# Tuning a minibinder against an EndoU domain

Target, from an EndoU domain-containing protein of Bacillaceae: MKSDTKITIGEETKVKKFIDSIDDLKDTGNFRDDRAVKHVFEGEINARGQAVGYHSEVMPNSPGRPIPGTESSPNQYGVYRAEIEVNGVPKTSNGGISTFFPKDWDAQEIVNAINEAYRNKQFVPGTRNTYVGDLPNGMEIQMYINGDGKIISAYPLY

Starting binder, 87 residues: QNYEIDEENFSFDNPEDMKRLFEVIEKLSPQLQEILYALLEMVKNGASPMELEGFILDFEDSPPEEFNLLVAIIEIAQKYLAELQAQ

Predicted complex (target, then binder):
Amino acid sequence: MKSDTKITIGEETKVKKFIDSIDDLKDTGNFRDDRAVKHVFEGEINARGQAVGYHSEVMPNSPGRPIPGTESSPNQYGVYRAEIEVNGVPKTSNGGISTFFPKDWDAQEIVNAINEAYRNKQFVPGTRNTYVGDLPNGMEIQMYINGDGKIISAYPLY
Amino acid sequence: QNYEIDEENFSFDNPEDMKRLFEVIEKLSPQLQEILYALLEMVKNGASPMELEGFILDFEDSPPEEFNLLVAIIEIAQKYLAELQAQ
């Protein structure tokens, strides 16, 4: 039936794929482009020199880092918050904080979860581009989606 | 939700519209003010519409009312720049 694909929000209990590069991720077609994927896994330094994004610690060579001592307790789904930096530049927007996918998820599980949320997304009334999708366990993923129907950013709700 | 900008009739070429926009900006958080001034400078310099999308990412996770205002201004600016480039 289901061989060893069991998802506790994407967990496969015995086999996790080690992915250390964005280029090795599968099924990223709902993202606008590689930059949108990097925004989640690596963060960015924008044209003004400010750090933005970074929502998972899973990529070993990511330029993103949580700032030590700032991590929240995880919620019931394993989602947590921390102050962050990208390439040593602290984020200043949103109080310097990013919200993170659970630590025990691999990168492909994160993409698969975002795709699940995308398939069942609901528009957030009163916004212009904001959607939220639920995972089977009740965890919520917020997405900003452009006019072509493509994800430009995605992160879990705490 | 409540926007203080008349999106249907707003034009970056209209000095009264720009005056009203600056009045709105002055009421916003300092962080959003900085982002909007940077955005306006890019509009003035003829940036492509795609270059403005990144400003959405600069303010993610922010209070919804200000975030939605930013997105509205970006959309107005993108439309304006696209029209200029299409002639």
């Amino acid at each position: 039936m289901k061989s060893d694909t069991k998802i506790t929000i994407g967990e496969e209990t015995k086999v996790k794929k080690f992915i250390d590069s964005i280029d090795d991720l599968k099924d990223t077609g709902n993202f606008r482009d590689d930059r949108a994927v990097k925004h989640v896994f690596e963060g960015e330094i924008n044209a003004r020199g400010q750090a933005v994004g970074y929502h998972s610690e899973v990529m070993p060579n990511s330029p993103g880092r949580p700032i030590p001592g700032t991590e929240s307790s995880p919620n019931q789904y394993g989602v947590y918050r921390a102050e962050i930096e990208v390439n040593g530049v602290p984020k200043t927007s949103n109080g310097g904080i990013s919200t993170f996918f659970p630590k025990d998820w691999d990168a492909q599980e994160i993409v698969n979860a975002i795709n699940e949320a995308y398939r069942n997304k609901q528009f957030v009334p009163g916004t212009r581009n904001t959607y939220v999708g639920d995972l089977p366990n009740g965890m919520e993923i917020q997405m900003y989606i452009n006019g072509d129907g493509k994800i430009i950013s995605a992160y879990p709700l705490y | 939700q409540n926007y203080e900008i008349d999106e249907e009739n707003f034009s970056f070429d209209n000095p009264e519209d720009m005056k009203r926009l600056f009045e709105v900006i002055e009421k916003l958080s300092p962080q959003l003010q900085e982002i909007l001034y940077a955005l306006l400078e890019m509009v003035k310099n003829g940036a492509s519409p795609m270059e403005l999308e990144g400003f959405i990412l600069d303010f993610e996770d922010s209070p919804p009312e200000e975030f939605n205002l930013l997105v509205a201004i970006i959309e107005i600016a993108q439309k304006y720049l696209a029209e200029l480039q299409a002639q």

The target site spans helix residues Arg35 and His39, strand residues including Asn46, Tyr144, Ile152 and Tyr155, and loops bearing Arg32, Arg48, Lys91 and Arg128.

All structures are computed, and every effect on binding comes from a calculated interface score, not an experiment. Each trial mutates the best binder so far, called the template, and is compared with it.

## Trial 1

What does changing alanine 72 to tyrosine in helix 4 do?

The score is essentially unchanged, so the template stays. Both side chains rest against the target's Arg128, and the larger ring brings no new partner. Elsewhere, binder Glu60 gains a backbone hydrogen bond to target Tyr144, while binder Asp61 loses its hydrogen bond to target Tyr155.

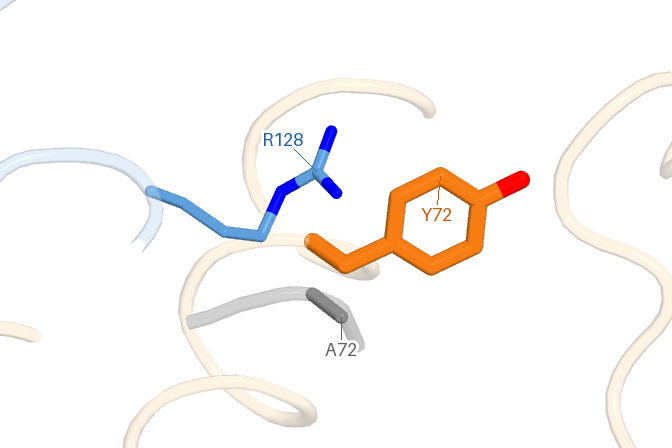
Alanine 72 to tyrosine beside Arg128, with the old side chain gray, the new one orange and target residues blue. Each close-up shows one of several predicted models, with close polar atoms joined by dashes; a bond that most other predictions lack is treated as absent in the text.

## Trial 2

How do glutamate 53 to tryptophan, glutamate 60 to methionine and phenylalanine 67 to tryptophan fare together?

The variant is inferior by the score and is dropped. It cannot be placed reliably on the target. In the template, Glu53 forms a salt bridge with target Arg32, Glu60 hydrogen-bonds to target His39, His55 and Ser153, and Phe67 lies against target Tyr144. Replacing both acids with hydrophobic groups plausibly costs those polar links, though no mutation is tested alone.

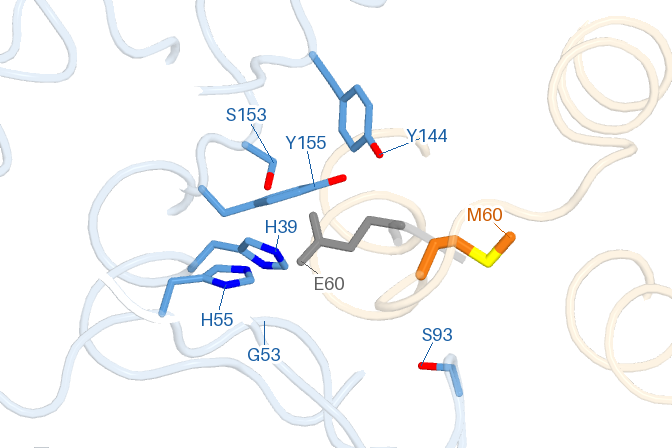
Glutamate 60 to methionine, overlaid on the earlier pose, near target His39, His55 and Ser153.

## Trial 3

What follows from glutamine 31 to glutamate and alanine 38 to aspartate, both in helix 2?

The pair is superior by the score and enters the template. Ala38 merely touched the target's Arg48, whereas Asp38 also forms a salt bridge with it. Glu31 gives up the glutamine's contact with target Ser93 and finds no lasting partner. The new charge pair is a plausible explanation, but the two effects are not separated.

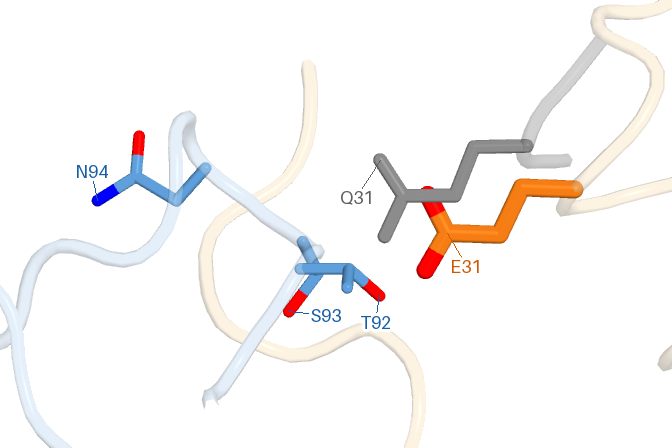
Glutamine 31 to glutamate near target Thr92, Ser93 and Asn94.

## Trial 4

Where do glutamate 60 to asparagine and asparagine 68 to histidine leave the design?

By the score it is far inferior, and the template stands. The model settles on no dependable arrangement. Glu60, in a loop, had hydrogen-bonded to target His39 and Ser153, and Asn68, in helix 4, to the backbone of target Gly126. A shorter, neutral residue at 60 may fall short of its partners, although the histidine could also be responsible.

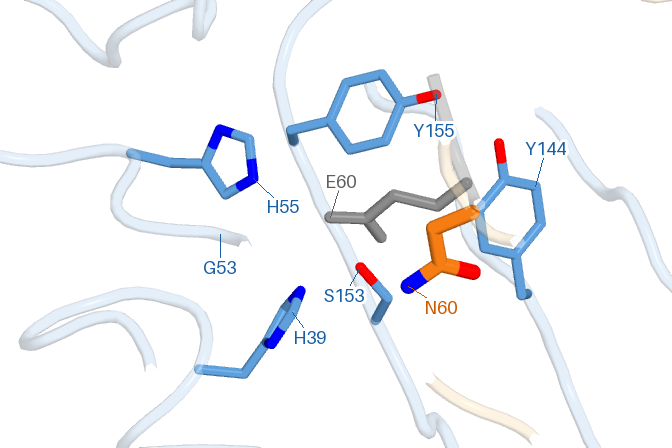
Glutamate 60 to asparagine, overlaid on the earlier pose, near target His39, Tyr144 and Ser153.

## Trial 5

What happens when helix 3 takes aspartate 58 to lysine?

This mutation is far inferior by the score and is discarded. Asp58 had a hydrogen bond to target Asn46 and a salt bridge to target Arg48, while the variant's position is uncertain. Lysine reverses the charge beside an arginine, probably turning attraction into repulsion.

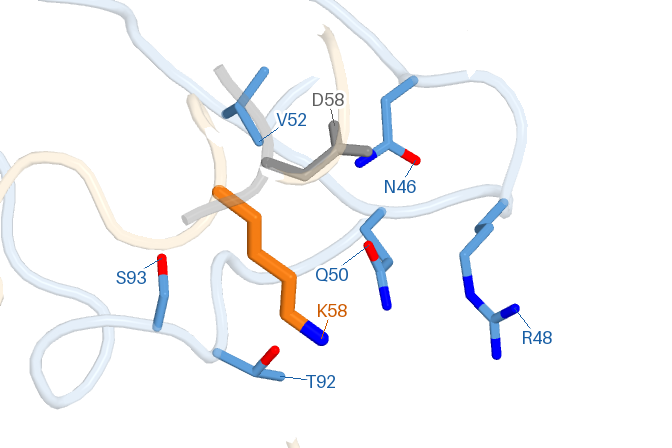
Aspartate 58 to lysine near target Asn46 and Arg48.

## Trial 6

How does phenylalanine 67 to histidine, in helix 4, compare?

Histidine is superior by the score and is carried forward. It preserves the contact with target Tyr144 and adds a hydrogen bond to target Asn129, suggesting that a small polar ring can serve both neighbors. Elsewhere, binder Glu31 picks up target Gln50 and Thr92, while binder Asp58 loses its hydrogen bond to target Asn46.

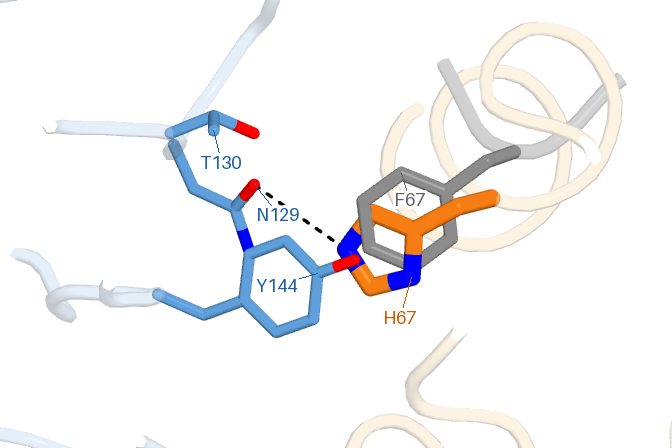
Phenylalanine 67 to histidine near target Asn129, Thr130 and Tyr144.

## Trial 7

What comes of combining aspartate 58 to asparagine, histidine 67 to tyrosine and asparagine 68 to histidine?

The score rates the combination far inferior, so it is set aside. No trustworthy complex emerges. The mutations remove the charge that paired Asp58 with target Arg35 and Arg48, and they replace the side chains bonded to target Asn129 and the Arg128 backbone. Any of these changes could contribute.

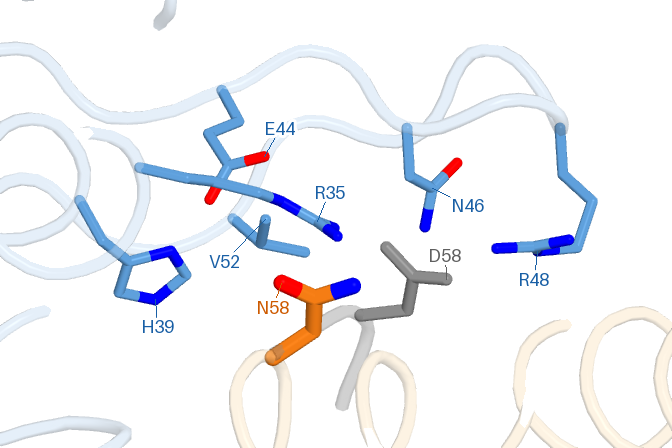
Aspartate 58 to asparagine, overlaid on the earlier pose, near target Arg35, Asn46 and Arg48.

## Trial 8

What is the effect of aspartate 61 to asparagine, in the loop after helix 3?

Asparagine is inferior by the score, and aspartate stays. The amide still sits against target Asn94 and Tyr155, but the salt bridge to target Lys91 disappears. Binder Glu60 also loses a backbone hydrogen bond to target Tyr144, while binder Leu57 gains contact with target Ser153. Since the side chains are similar in shape, charge probably makes the difference.

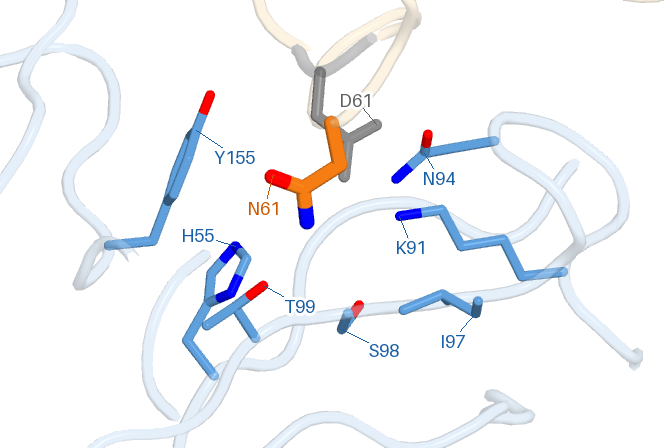
Aspartate 61 to asparagine near target Lys91, Asn94 and Tyr155.

## Trial 9

How does the same loop respond to phenylalanine 59 to glutamine?

The result is superior by the score and becomes the template. Phe59 leaned on target Ser93, whereas Gln59 has no persistent partner. Binder Leu57 now meets target Ser153, binder Asn68 touches target Arg128, and the backbone of binder Glu60 bonds to target Tyr155, though binder Glu31 loses its contacts. The benefit may be indirect, through a change in how the neighbors sit.

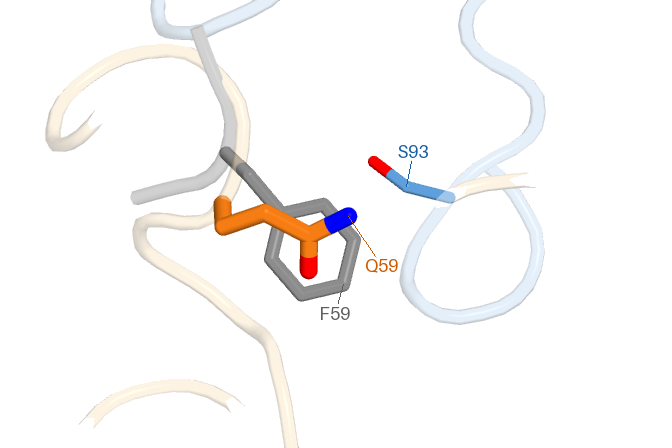
Phenylalanine 59 to glutamine near target Ser93.

## Trial 10

What do glutamate 53 to glycine and isoleucine 56 to valine do in helix 3?

Together they are far inferior by the score, and neither is kept. The binder's placement becomes doubtful. Glu53 had engaged target Arg32 and Asn146, and Ile56 nestled against target Tyr144 and Ile152. Glycine removes a side chain and tends to weaken helices, while valine shortens a hydrophobic contact, so either may matter.

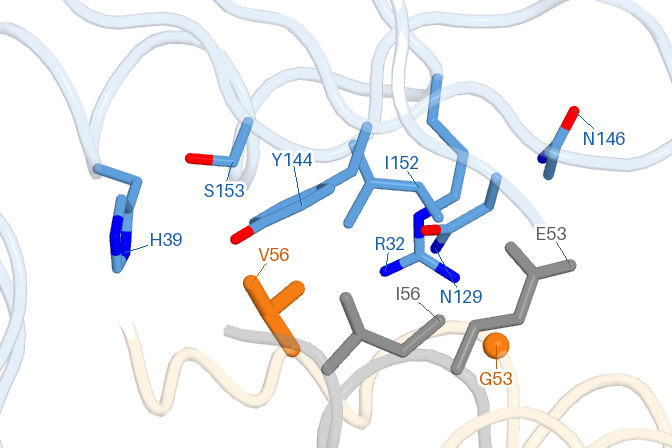
Glutamate 53 to glycine and isoleucine 56 to valine, overlaid on the earlier pose, near target Arg32, Tyr144 and Ile152.

## Trial 11

How do glutamate 34 to glutamine, leucine 57 to asparagine and aspartate 58 to histidine perform?

This set is far inferior by the score and is not retained. It yields no convincing docked structure. Glu34 only grazed the target, but Leu57 fitted among target Arg35, His39, Ile152 and Ser153, and Asp58 paired with target Arg48. Lost hydrophobic packing and lost charge are both plausible causes.

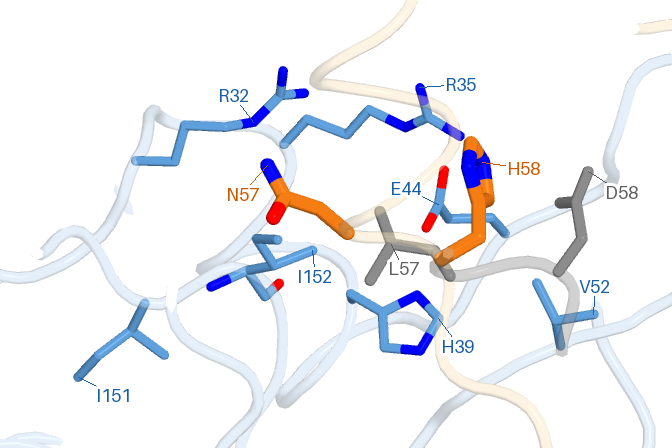
Leucine 57 to asparagine and aspartate 58 to histidine, overlaid on the earlier pose, near target Arg35, His39 and Ile152.

## Trial 12

What does glutamate 75 to glutamine bring to helix 4?

By the score, glutamine is inferior, so the template keeps glutamate. The salt bridge with target Arg128 dwindles to a marginal contact, and binder Ile56, Leu57 and Asn68 also lose some packing. As at position 61, an amide appears to be a poor substitute for an acid facing a positive charge.

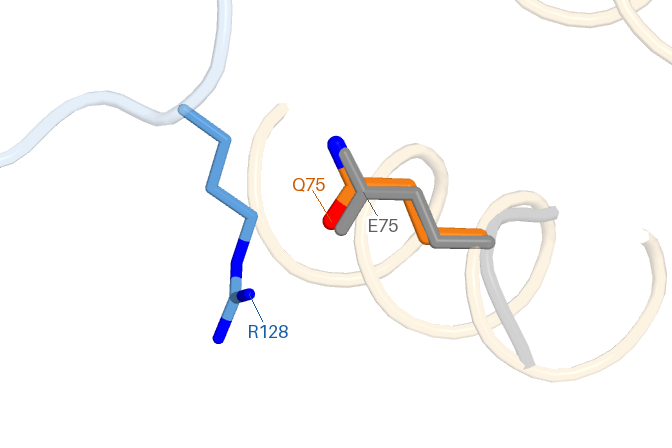
Glutamate 75 to glutamine beside target Arg128.

## Trial 13

What results from serine 11 to aspartate, phenylalanine 55 to leucine and serine 62 to alanine?

The trio is superior by the score, and all are adopted. Loop positions 11 and 62 have no stable target contact before or after, and position 55, in helix 3, loses a faint one with target Arg48. Elsewhere, binder Glu53 gains packing on target Ile152, and binder Gly54 and Asn68 gain backbone hydrogen bonds to target Arg35 and Arg128, respectively. The mutated residues' own contacts do not explain the gain.

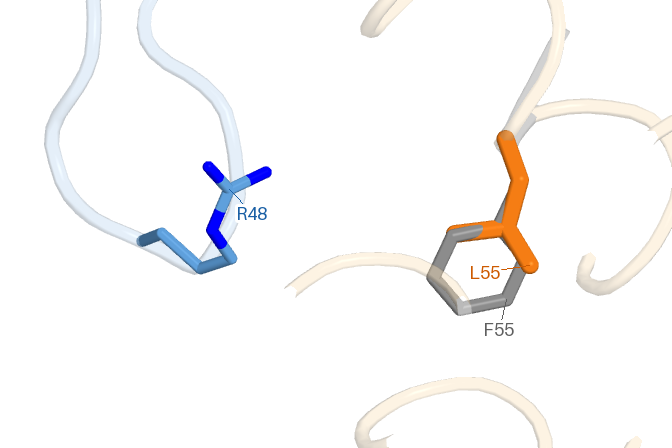
Phenylalanine 55 to leucine near target Arg48.

## Trial 14

How does aspartate 58 to asparagine fare alone?

It is far inferior by the score, and Asp58 remains. Asn58 touches and hydrogen-bonds to target Asn46 but cannot keep the salt bridge with target Arg35. Binder Met50 and Gly54 lose backbone hydrogen bonds to target Arg32 and Arg35, and binder Ile56 leaves target Tyr144. Every replacement tried at 58 removes the negative charge, which points to that charge as an anchor for helix 3.

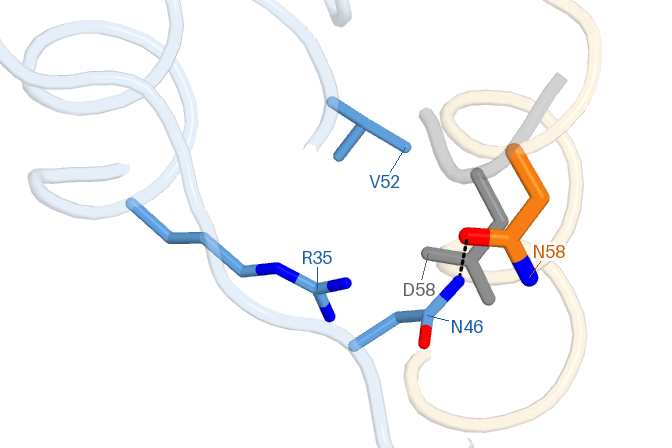
Aspartate 58 to asparagine near target Arg35, Asn46 and Val52.

## Trial 15

What happens with isoleucine 35 to leucine in helix 2?

The two are about level by the score, and the template is unchanged. Each only brushes target Arg48, so exchanging similar hydrophobic shapes at this edge seems to matter little.

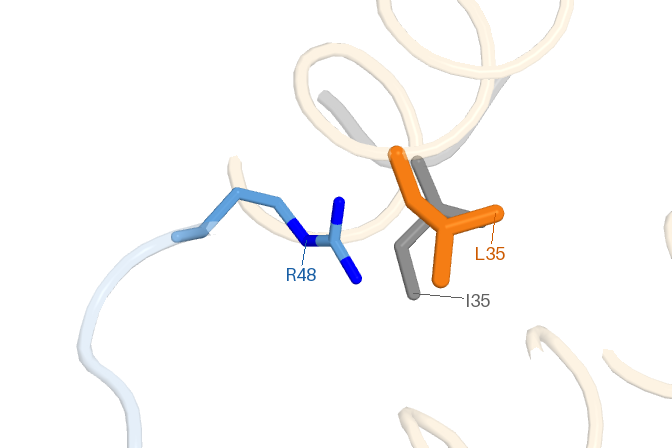
Isoleucine 35 to leucine near target Arg48.

## Trial 16

What is the outcome of isoleucine 35 to glutamine, leucine 57 to serine and aspartate 61 to tryptophan?

The variant is far inferior by the score and is left behind. Its binding position is unresolved. Ile35 was peripheral, but serine is too small to replace Leu57 against target His39 and Ile152, and tryptophan cannot form Asp61's salt bridge with target Lys91. These are likely costs, though their shares are unknown.

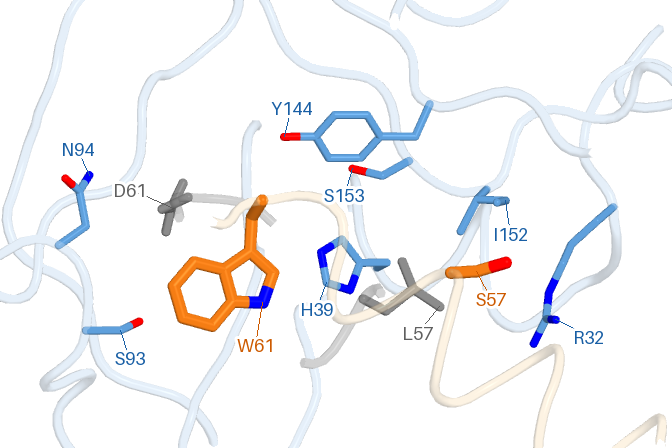
Leucine 57 to serine and aspartate 61 to tryptophan, overlaid on the earlier pose, near target His39, Asn94 and Ile152.

## Trial 17

How does glutamate 53 to tyrosine compare?

The score finds tyrosine far inferior, so glutamate is retained. The variant has no well-defined placement. Glu53 paired with target Arg32, hydrogen-bonded to target Asn146 and touched target Ile152. Tyrosine, like the tryptophan and glycine tried in combinations, lacks the carboxylate that this spot seems to favor.

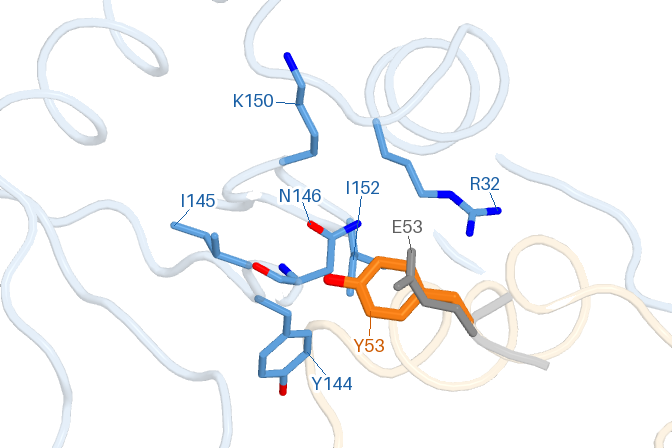
Glutamate 53 to tyrosine, overlaid on the earlier pose, near target Arg32, Asn146 and Ile152.

## What this target wants from a binder

The best design carries the mutations of trials 3, 6, 9 and 13. It is far superior to the start by the score, with a confidently predicted interface.

Final binder: QNYEIDEENFDFDNPEDMKRLFEVIEKLSPELQEILYDLLEMVKNGASPMELEGLILDQEDAPPEEHNLLVAIIEIAQKYLAELQAQ

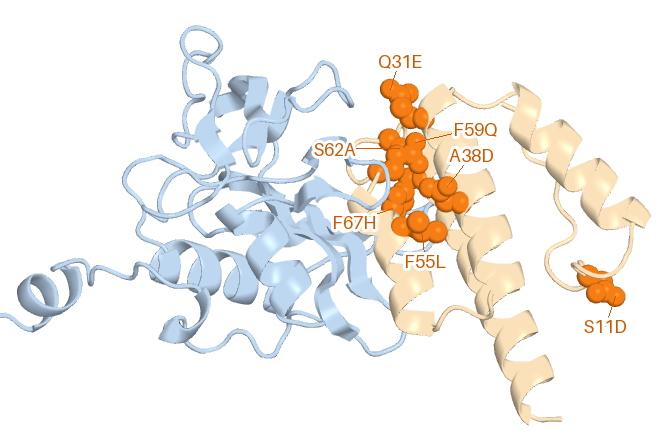
The final complex, with the target pale blue, the binder pale orange and side chains that differ from the start as orange spheres.

The predictions favor acids facing the target's positive residues: binder Glu53 at Arg32, Asp58 at Arg35, Asp61 at Lys91 and Glu75 at Arg128. Single mutations support each, most strongly at 53 and 58. Binder Glu7 also pairs with target Arg128 but is never varied.

Between these charges, the models favor hydrophobic binder residues Ile56 and Leu57 against target Ile152, and binder Glu60 bonding to target His39, His55 and Ser153, although these positions are changed only in combinations. In helix 4, a small polar ring at 67 suits target Asn129 and Tyr144, while binder Asn68 bonds to the backbone of the target's Arg128 loop.

The predictions argue against neutralizing or reversing the key acids, even with similarly shaped amides, and less directly against shrinking the hydrophobic pair. Extra bulk offers no computed advantage at 72, and at 59 glutamine is favored over phenylalanine.